# Side-chain swaps in a minibinder against ecotin

The target was ecotin from Pseudomonadota.

Target sequence: MPQRPLPLIALACSLPLAACAATPEALKPFPAAAEGYQRHVIDLPAQSNEADYKVELIAGKTMEVDCNSRRLGGQWQEKTVQGWGYGYYELGQVGPAVSTLMACPENSRTQAFVPVGGEPMLVRYNSRLPLVIYAPADLEVRYRIWSAGKDSSPAPQR

Starting binder sequence: GEEMSESTALFMIYSMYKAVNAARRSGKPLTKEDKEDERIYATLLKEARRRGFTKAFEEYKRERQ

Modelled complex:
């Protein structure tokens, strides 16, 4: 009796638009990371309406925490590459974590990502240029995409 | 940072040229982002002129039309 193999269900993934990786050549104008810093590069996929998006820059580190909210100190700076006009971002003045002062249940300590506090750092969504970020080497850099809806709504007069 | 090769510079200038050209052809007033792109493109062209790439860039554009 011939054995019929089960059909492999080839999930035809409609692959998301692949982010264009920045070539090593495209990064040459950007400075080397200073001592104690690392350079991070985000290649954003092209979008039809990029003005409808922003990129949130997030930096922090995983540490043991209790139930209190914790944040690192730090300040984002926007800088420009000499001679080429490209922007890049640098996280400076990273300080010790600060927290709320609540009493916590016994054994409430866990590992959590503690971000740099303050206003969300929102930058332009621009897929034509690499998004280049410098942060202290002991920090993790993440990003999140913000998007606007298609339409505005009137604000009723009252 | 290091100086880009001519081929990489042409690629990056052309990328900005396309964005600026599309905005100019749209018939709409330029946005803040469109004006930023124009400033970057102008800076790139100034750097290309300083390095002697202007003629190469015109040829680069022709090859891609």
């Amino acid at each position: 009796m011939p054995q019929r193999p089960l059909p492999l269900i080839a999930l035809a993934c409609s692959l998301p638009l692949a982010a264009c990786a920045a070539t090593p050549e495209a990064l040459k104008p950007f400075p080397a990371a200073a001592e104690g810093y690392q350079r991070h590069v985000i290649d954003l996929p092209a979008q039809s309406n990029e003005a409808d998006y922003k990129v949130e820059l997030i930096a922090g580190k995983t540490m043991e925490v209790d139930c209190n909210s914790r944040r690192l100190g730090g300040q984002w700076q926007e800088k420009t590459v000499q001679g080429w006009g490209y922007g890049y971002y640098e996280l400076g003045q990273v300080g010790p974590a600060v927290s709320t002062l609540m009493a916590c249940p016994e054994n409430s300590r866990t590992q959590a990502f503690v971000p740099v506090g303050g206003e969300p750092m929102l930058v332009r969504y621009n897929s034509r240029l690499p998004l280049v970020i410098y942060a202290p080497a002991d920090l993790e850099v993440r990003y999140r995409i913000w998007s606007a809806g298609k339409d505005s709504s009137p604000a009723p007069q009252r | 940072g290091e100086e880009m090769s001519e081929s990489t510079a042409l690629f990056m200038i052309y990328s900005m040229y396309k964005a600026v050209n599309a905005a100019r052809r749209s018939g709409k007033p330029l946005t803040k982002e469109d004006k930023e792109d124009e400033r970057i493109y102008a800076t790139l062209l100034k750097e290309a002129r300083r390095r002697g790439f202007t003629k190469a860039f015109e040829e680069y554009k022709r090859e891609r039309q």

All structures and changes in binding described here came from computation, not from measurement.

## 1. G1->Q/D37->E

The first round swapped binder G1, which only grazed target residues K28 to P31, and binder D37 on helix 2, which formed salt bridges with target R124 and R128. The variant ranked far worse than the starting design and could not be placed reliably on the target. The longer glutamate may have fitted the arginines poorly, although its effect was not isolated.

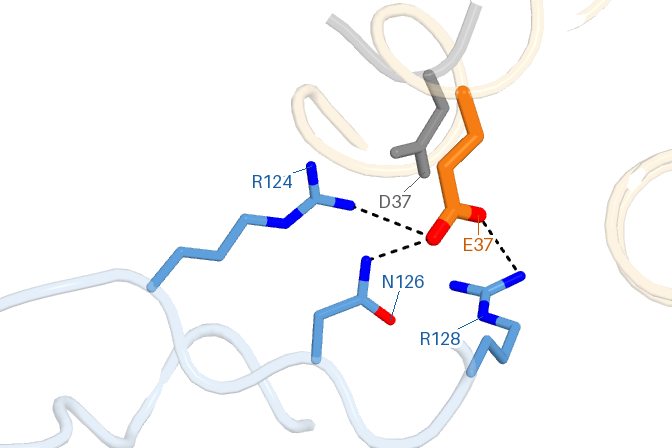
The D37->E site is shown with target R124, N126 and R128, with the old side chain gray, the new one orange and target residues blue. Only one of the repeated predictions is pictured each time, with dashes for its possible hydrogen bonds; the description keeps to bonds found in a majority of the models.

## 2. E36->Y/D37->E

Binder E36 and D37, neighbors on helix 2, both formed salt bridges with target R124, and D37 also paired with target R128. Swapping them together gave a far worse ranking than the start, with no dependable binding geometry. Removing one carboxylate and moving the other probably disrupted the charge pairing.

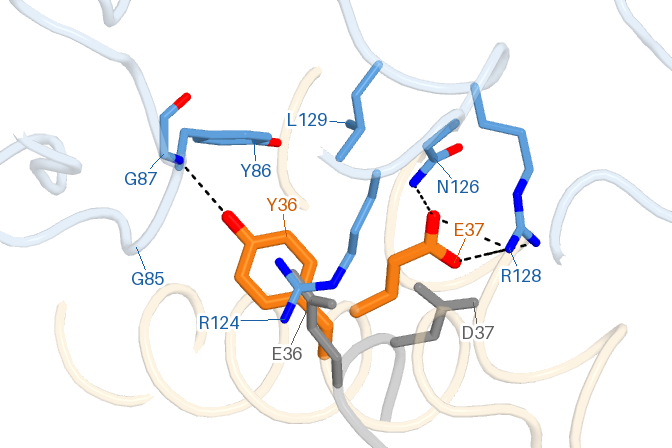
E36->Y/D37->E is shown near target Y86, R124, R128 and L129.

## 3. A9->F/A19->K

On helix 1, binder A9 lay against target W84 and binder A19 against target R128. This pair of swaps ranked far worse than the start. The modelled complex was too uncertain to interpret, but phenylalanine could have crowded the tryptophan, or lysine could have been repelled by the arginine.

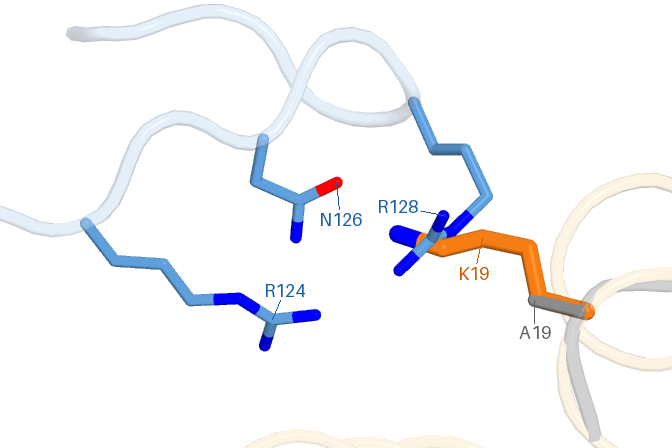
A19->K is shown with target R124, N126 and R128, with the variant superimposed on the earlier design's pose.

## 4. M12->F/A19->I

Binder M12 on helix 1 contacted target A26 and Y86, while binder A19 rested on target R128. With both replaced, the design ranked worse, and the start remained the best design so far. No reliable pose emerged. Either the rigid ring or the branched isoleucine may have been hard to accommodate.

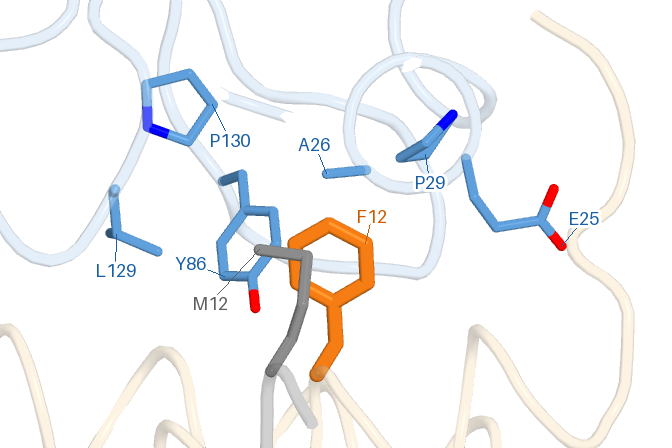
M12->F is shown among target E25, A26, P29, Y86, L129 and P130.

## 5. E47->V

Binder E47 on helix 2, which lay against target W84, became valine. The ranking was essentially unchanged, and the swap was not kept. Valine still touched the tryptophan, suggesting that this contact did not require a negative charge. Elsewhere, binder E36 came close to the similarly charged target E78.

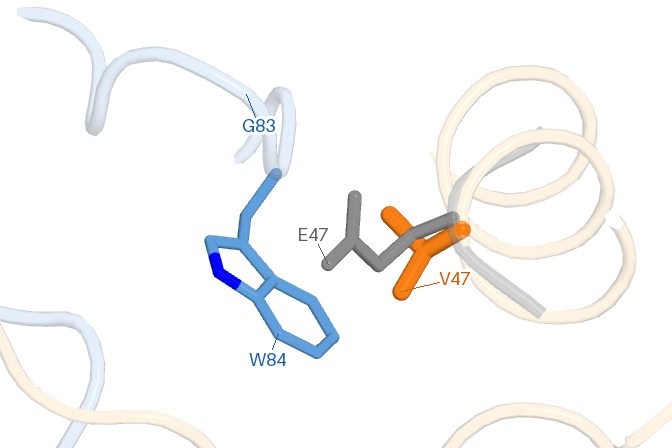
E47->V is shown with target G83 and W84, with the old binder superimposed on the new pose.

## 6. M12->Y

This round changed only binder M12, the residue touching target A26 and Y86. The tyrosine variant ranked better and became the best design so far. Y12 kept the contact with target A26 and met target L129 in place of Y86. Binder T43 also reached target G83, while binder E36 sat near target E78. The ring may have filled this largely nonpolar site better than methionine. Phenylalanine in round 4 had come with a second swap, so the value of the hydroxyl remained unclear.

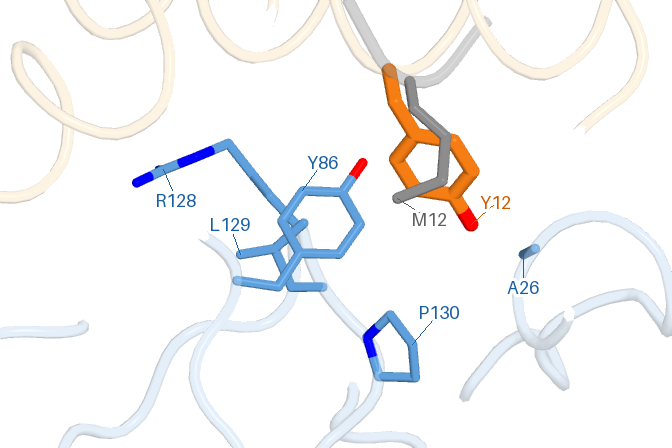
M12->Y is shown with target A26, Y86, R128, L129 and P130.

## 7. A9->G

In the Y12 design, glycine replaced binder A9, whose methyl group rested on target W84. The result ranked worse than the best design so far. G9 hardly reached the tryptophan, although binder S5 gained a hydrogen bond to target E25. Lost packing and glycine's low helix propensity were both plausible causes.

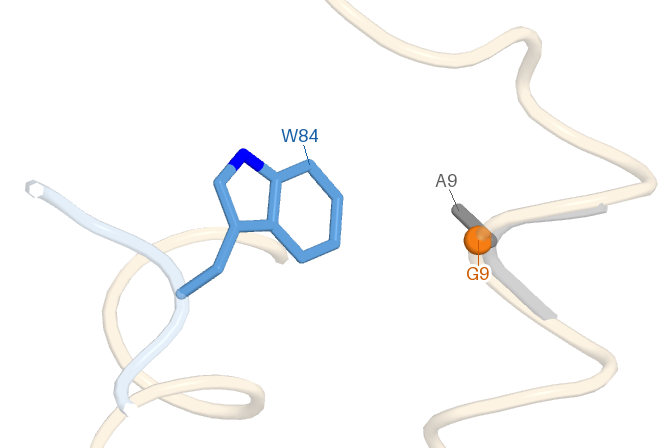
A9->G is shown beside target W84.

## 8. S5->R/E47->M

Binder S5, in the N-terminal loop, made a backbone hydrogen bond with target E25, and binder E47 touched target W84. The double swap ranked level with the best design so far and was set aside. R5 kept the hydrogen bond and added packing and a salt bridge with target E25, while M47 stayed on the tryptophan. Binder Y12 lost its contact with target L129, which may have offset the additions.

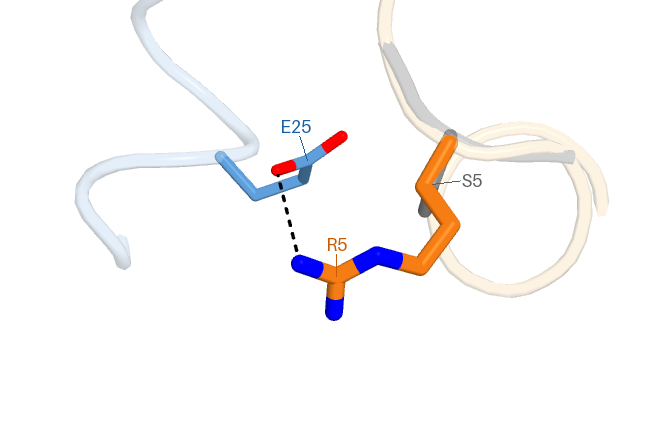
S5->R is shown beside target E25.

## 9. E36->K

This swap reversed the charge of binder E36, which paired with target R124 but also lay near the acidic target E78. It ranked worse than the best design so far. K36 formed a salt bridge with target E78, and binder E33 formed one with target R124. The original pairing of position 36 with the arginine was apparently worth more than these replacements.

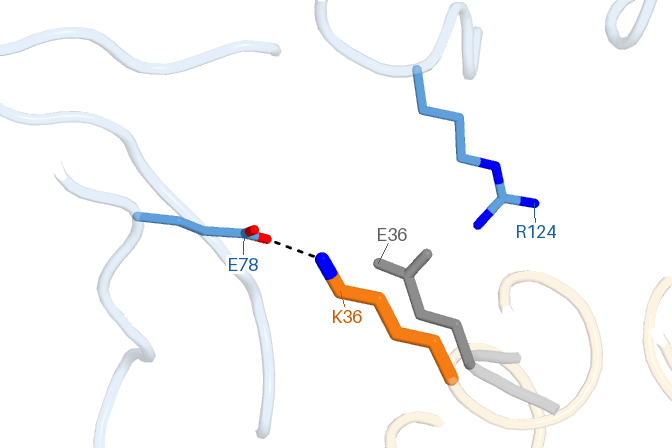
E36->K is shown with target E78 and R124.

## 10. E33->D/I40->L

Two conservative swaps were made on helix 2. Binder E33 had formed a salt bridge with target K54 and touched target R124, and binder I40 had contacted target Y86. The variant ranked far better, and both swaps were carried forward with Y12.

D33 made its salt bridge with target R124 instead of K54, and L40 reached target G85, Y86 and L129. Binder T8 gained a contact with target A26, and binder R51 and F53 met target W84, while binder T43 lost its contacts with target G83 to G85. These scattered changes suggested that the helices had settled differently, but neither swap could be credited alone.

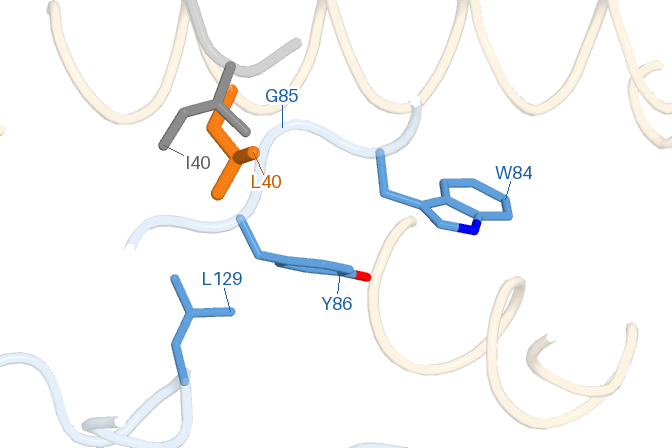
I40->L is shown with target W84, G85, Y86 and L129.

## 11. M16->I/R51->Q

Binder M16 on helix 1 had no consistent target contact, whereas binder R51 on helix 2 lay against target W84. Together the swaps ranked better, making this the best design so far. I16 packed against target R128 and L129, and binder I13 reached target W84, which Q51 only brushed. The added nonpolar packing along helix 1 was a likely contributor, though the two swaps were not tested separately.

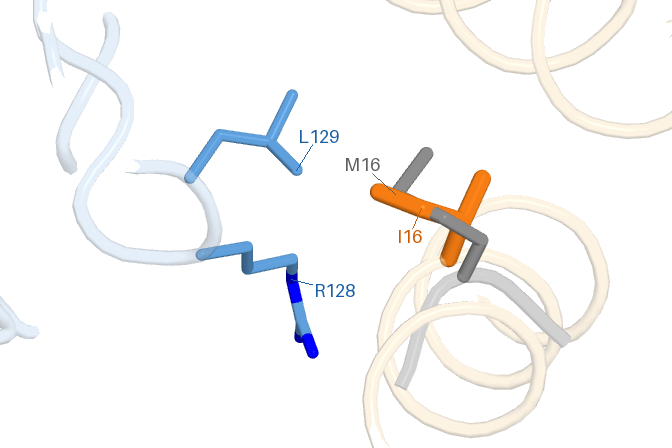
M16->I is shown with target R128 and L129.

## 12. E36->M/E47->V

Two binder glutamates became nonpolar: E36, paired with target R124 and close to target E78, and E47, now touching target G83 and W84. The variant ranked far worse than the best design so far and yielded no trustworthy complex. Because E47->V had been neutral in round 5, loss of the E36 salt bridge was the likelier cause, although that earlier test used a different parent design.

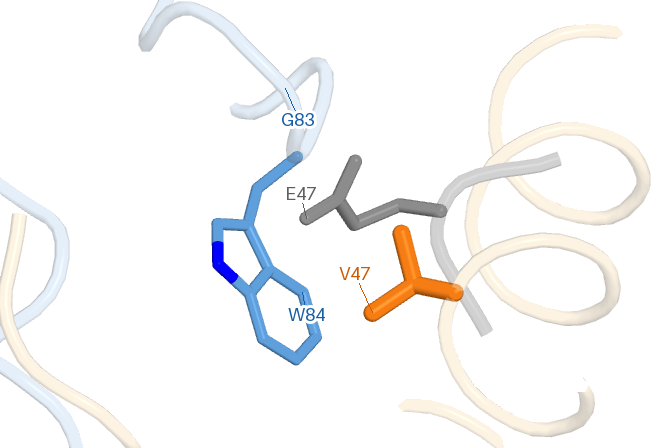
E47->V is shown beside target G83 and W84.

## 13. G1->Y/Q51->M

Both binder residues had only marginal contacts, G1 with target K28 to P31 and Q51 with target W84. Their replacement ranked worse than the best design so far. Y1 skimmed target Q82 and W84, M51 packed against target W84, and binder Y12 regained target L129. These contacts did not explain the decline.

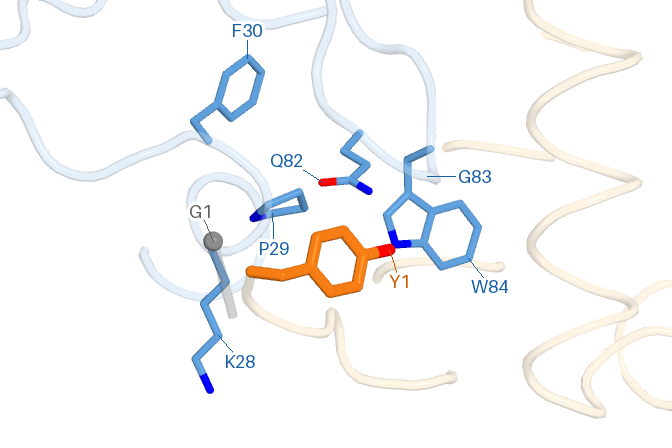
G1->Y is shown with target K28, P29, F30, Q82, G83 and W84.

## 14. G1->D/Y12->S

Aspartate replaced binder G1, at the edge of target K28 to P31, and serine replaced binder Y12, which rested on target A26. The ranking was worse, and neither swap was kept. D1 contacted target P31, but S12 made only a glancing contact with target Y86, and binder S15 lost a hydrogen bond to target R128. Serine was probably too small for the site, though a cost from D1 could not be excluded.

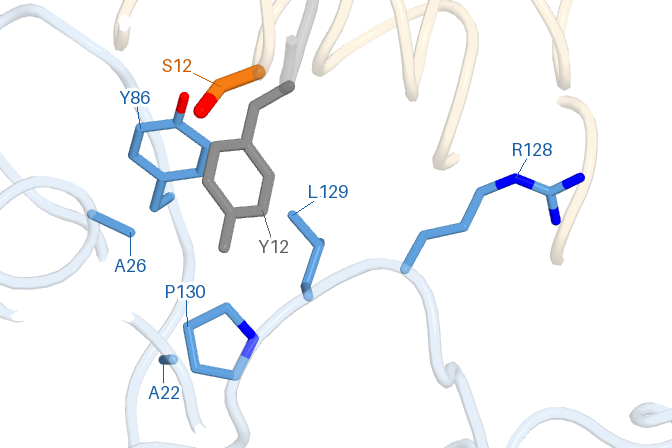
Y12->S is shown with target A22, A26, Y86, R128, L129 and P130.

## 15. E47->K

Binder E47, lying against target G83 and W84, was given the opposite charge. The lysine variant ranked worse than the best design so far. K47 retained only the tryptophan contact. Binder I13 and F53 lost target W84, while binder T43 gained it and binder M4 reached target A26. Since uncharged residues had been tolerated here in rounds 5 and 8, the positive charge may have unsettled the packing around the tryptophan.

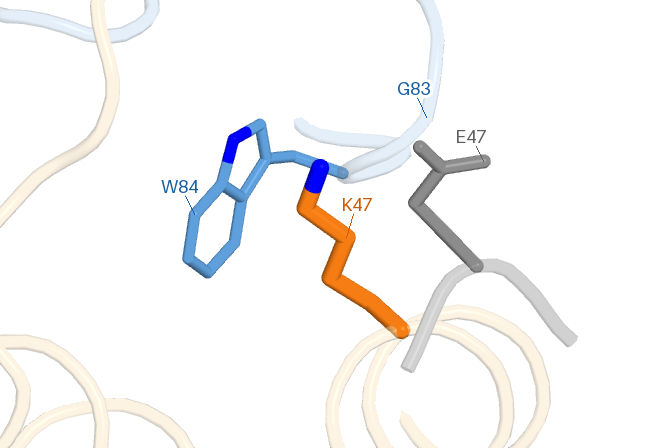
E47->K is shown with target G83 and W84.

## 16. D37->E/L44->K

On helix 2, binder D37 formed a salt bridge with target R124, and binder L44 sat against target W84 and Y86. This combination ranked far worse than the best design so far, and its position on the target was uncertain. Burying lysine beside the two rings was probably costly, but D37->E had appeared in two other steep declines and could also have been responsible.

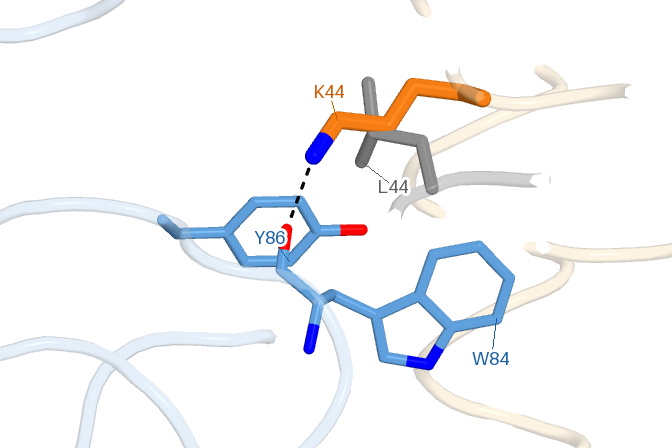
L44->K is shown with target W84 and Y86.

## The final design

The best design overall came from round 11 and carried M12->Y/M16->I/E33->D/I40->L/R51->Q. It ranked far better than the start, and its interface was predicted with confidence.

Final binder sequence: GEEMSESTALFYIYSIYKAVNAARRSGKPLTKDDKEDERLYATLLKEARRQGFTKAFEEYKRERQ

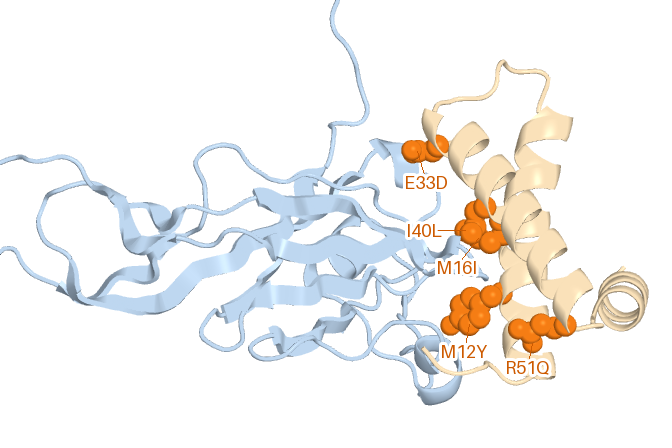
The whole final complex is shown with the target pale blue, the binder pale orange and side chains that differ from the start as orange spheres.

## What ecotin wants from a binder

The predictions favored nonpolar packing around target W84 and Y86, supplied by binder M4, A9, I13, L40, L44 and F53. Alanine suited position 9, and the best design had leucines at 40 and 44. Along helix 1, tyrosine was favored at 12, against target A26, while I16 and a small A19 lay against target R128. Hydrogen bonds from binder E2, S5 and S15 to target K28, E25 and R128, respectively, flanked this packing.

The predictions also favored an acidic cluster around target R124, formed by binder D33, E36 and D37. Every variant that replaced E36 or lengthened D37 ranked worse or far worse, although only E36->K was tested alone. D33 with L40, and I16 with Q51, were likewise supported only as pairs.

The clearest things to avoid were glycine at binder position 9 and lysine at 36 or 47. Paired swaps also cautioned against bulky residues at 9 or 19, serine at 12, lysine at 44 and replacing G1. Extra contacts at positions 1, 5 and 51 brought no gain in predicted binding in the combinations tried.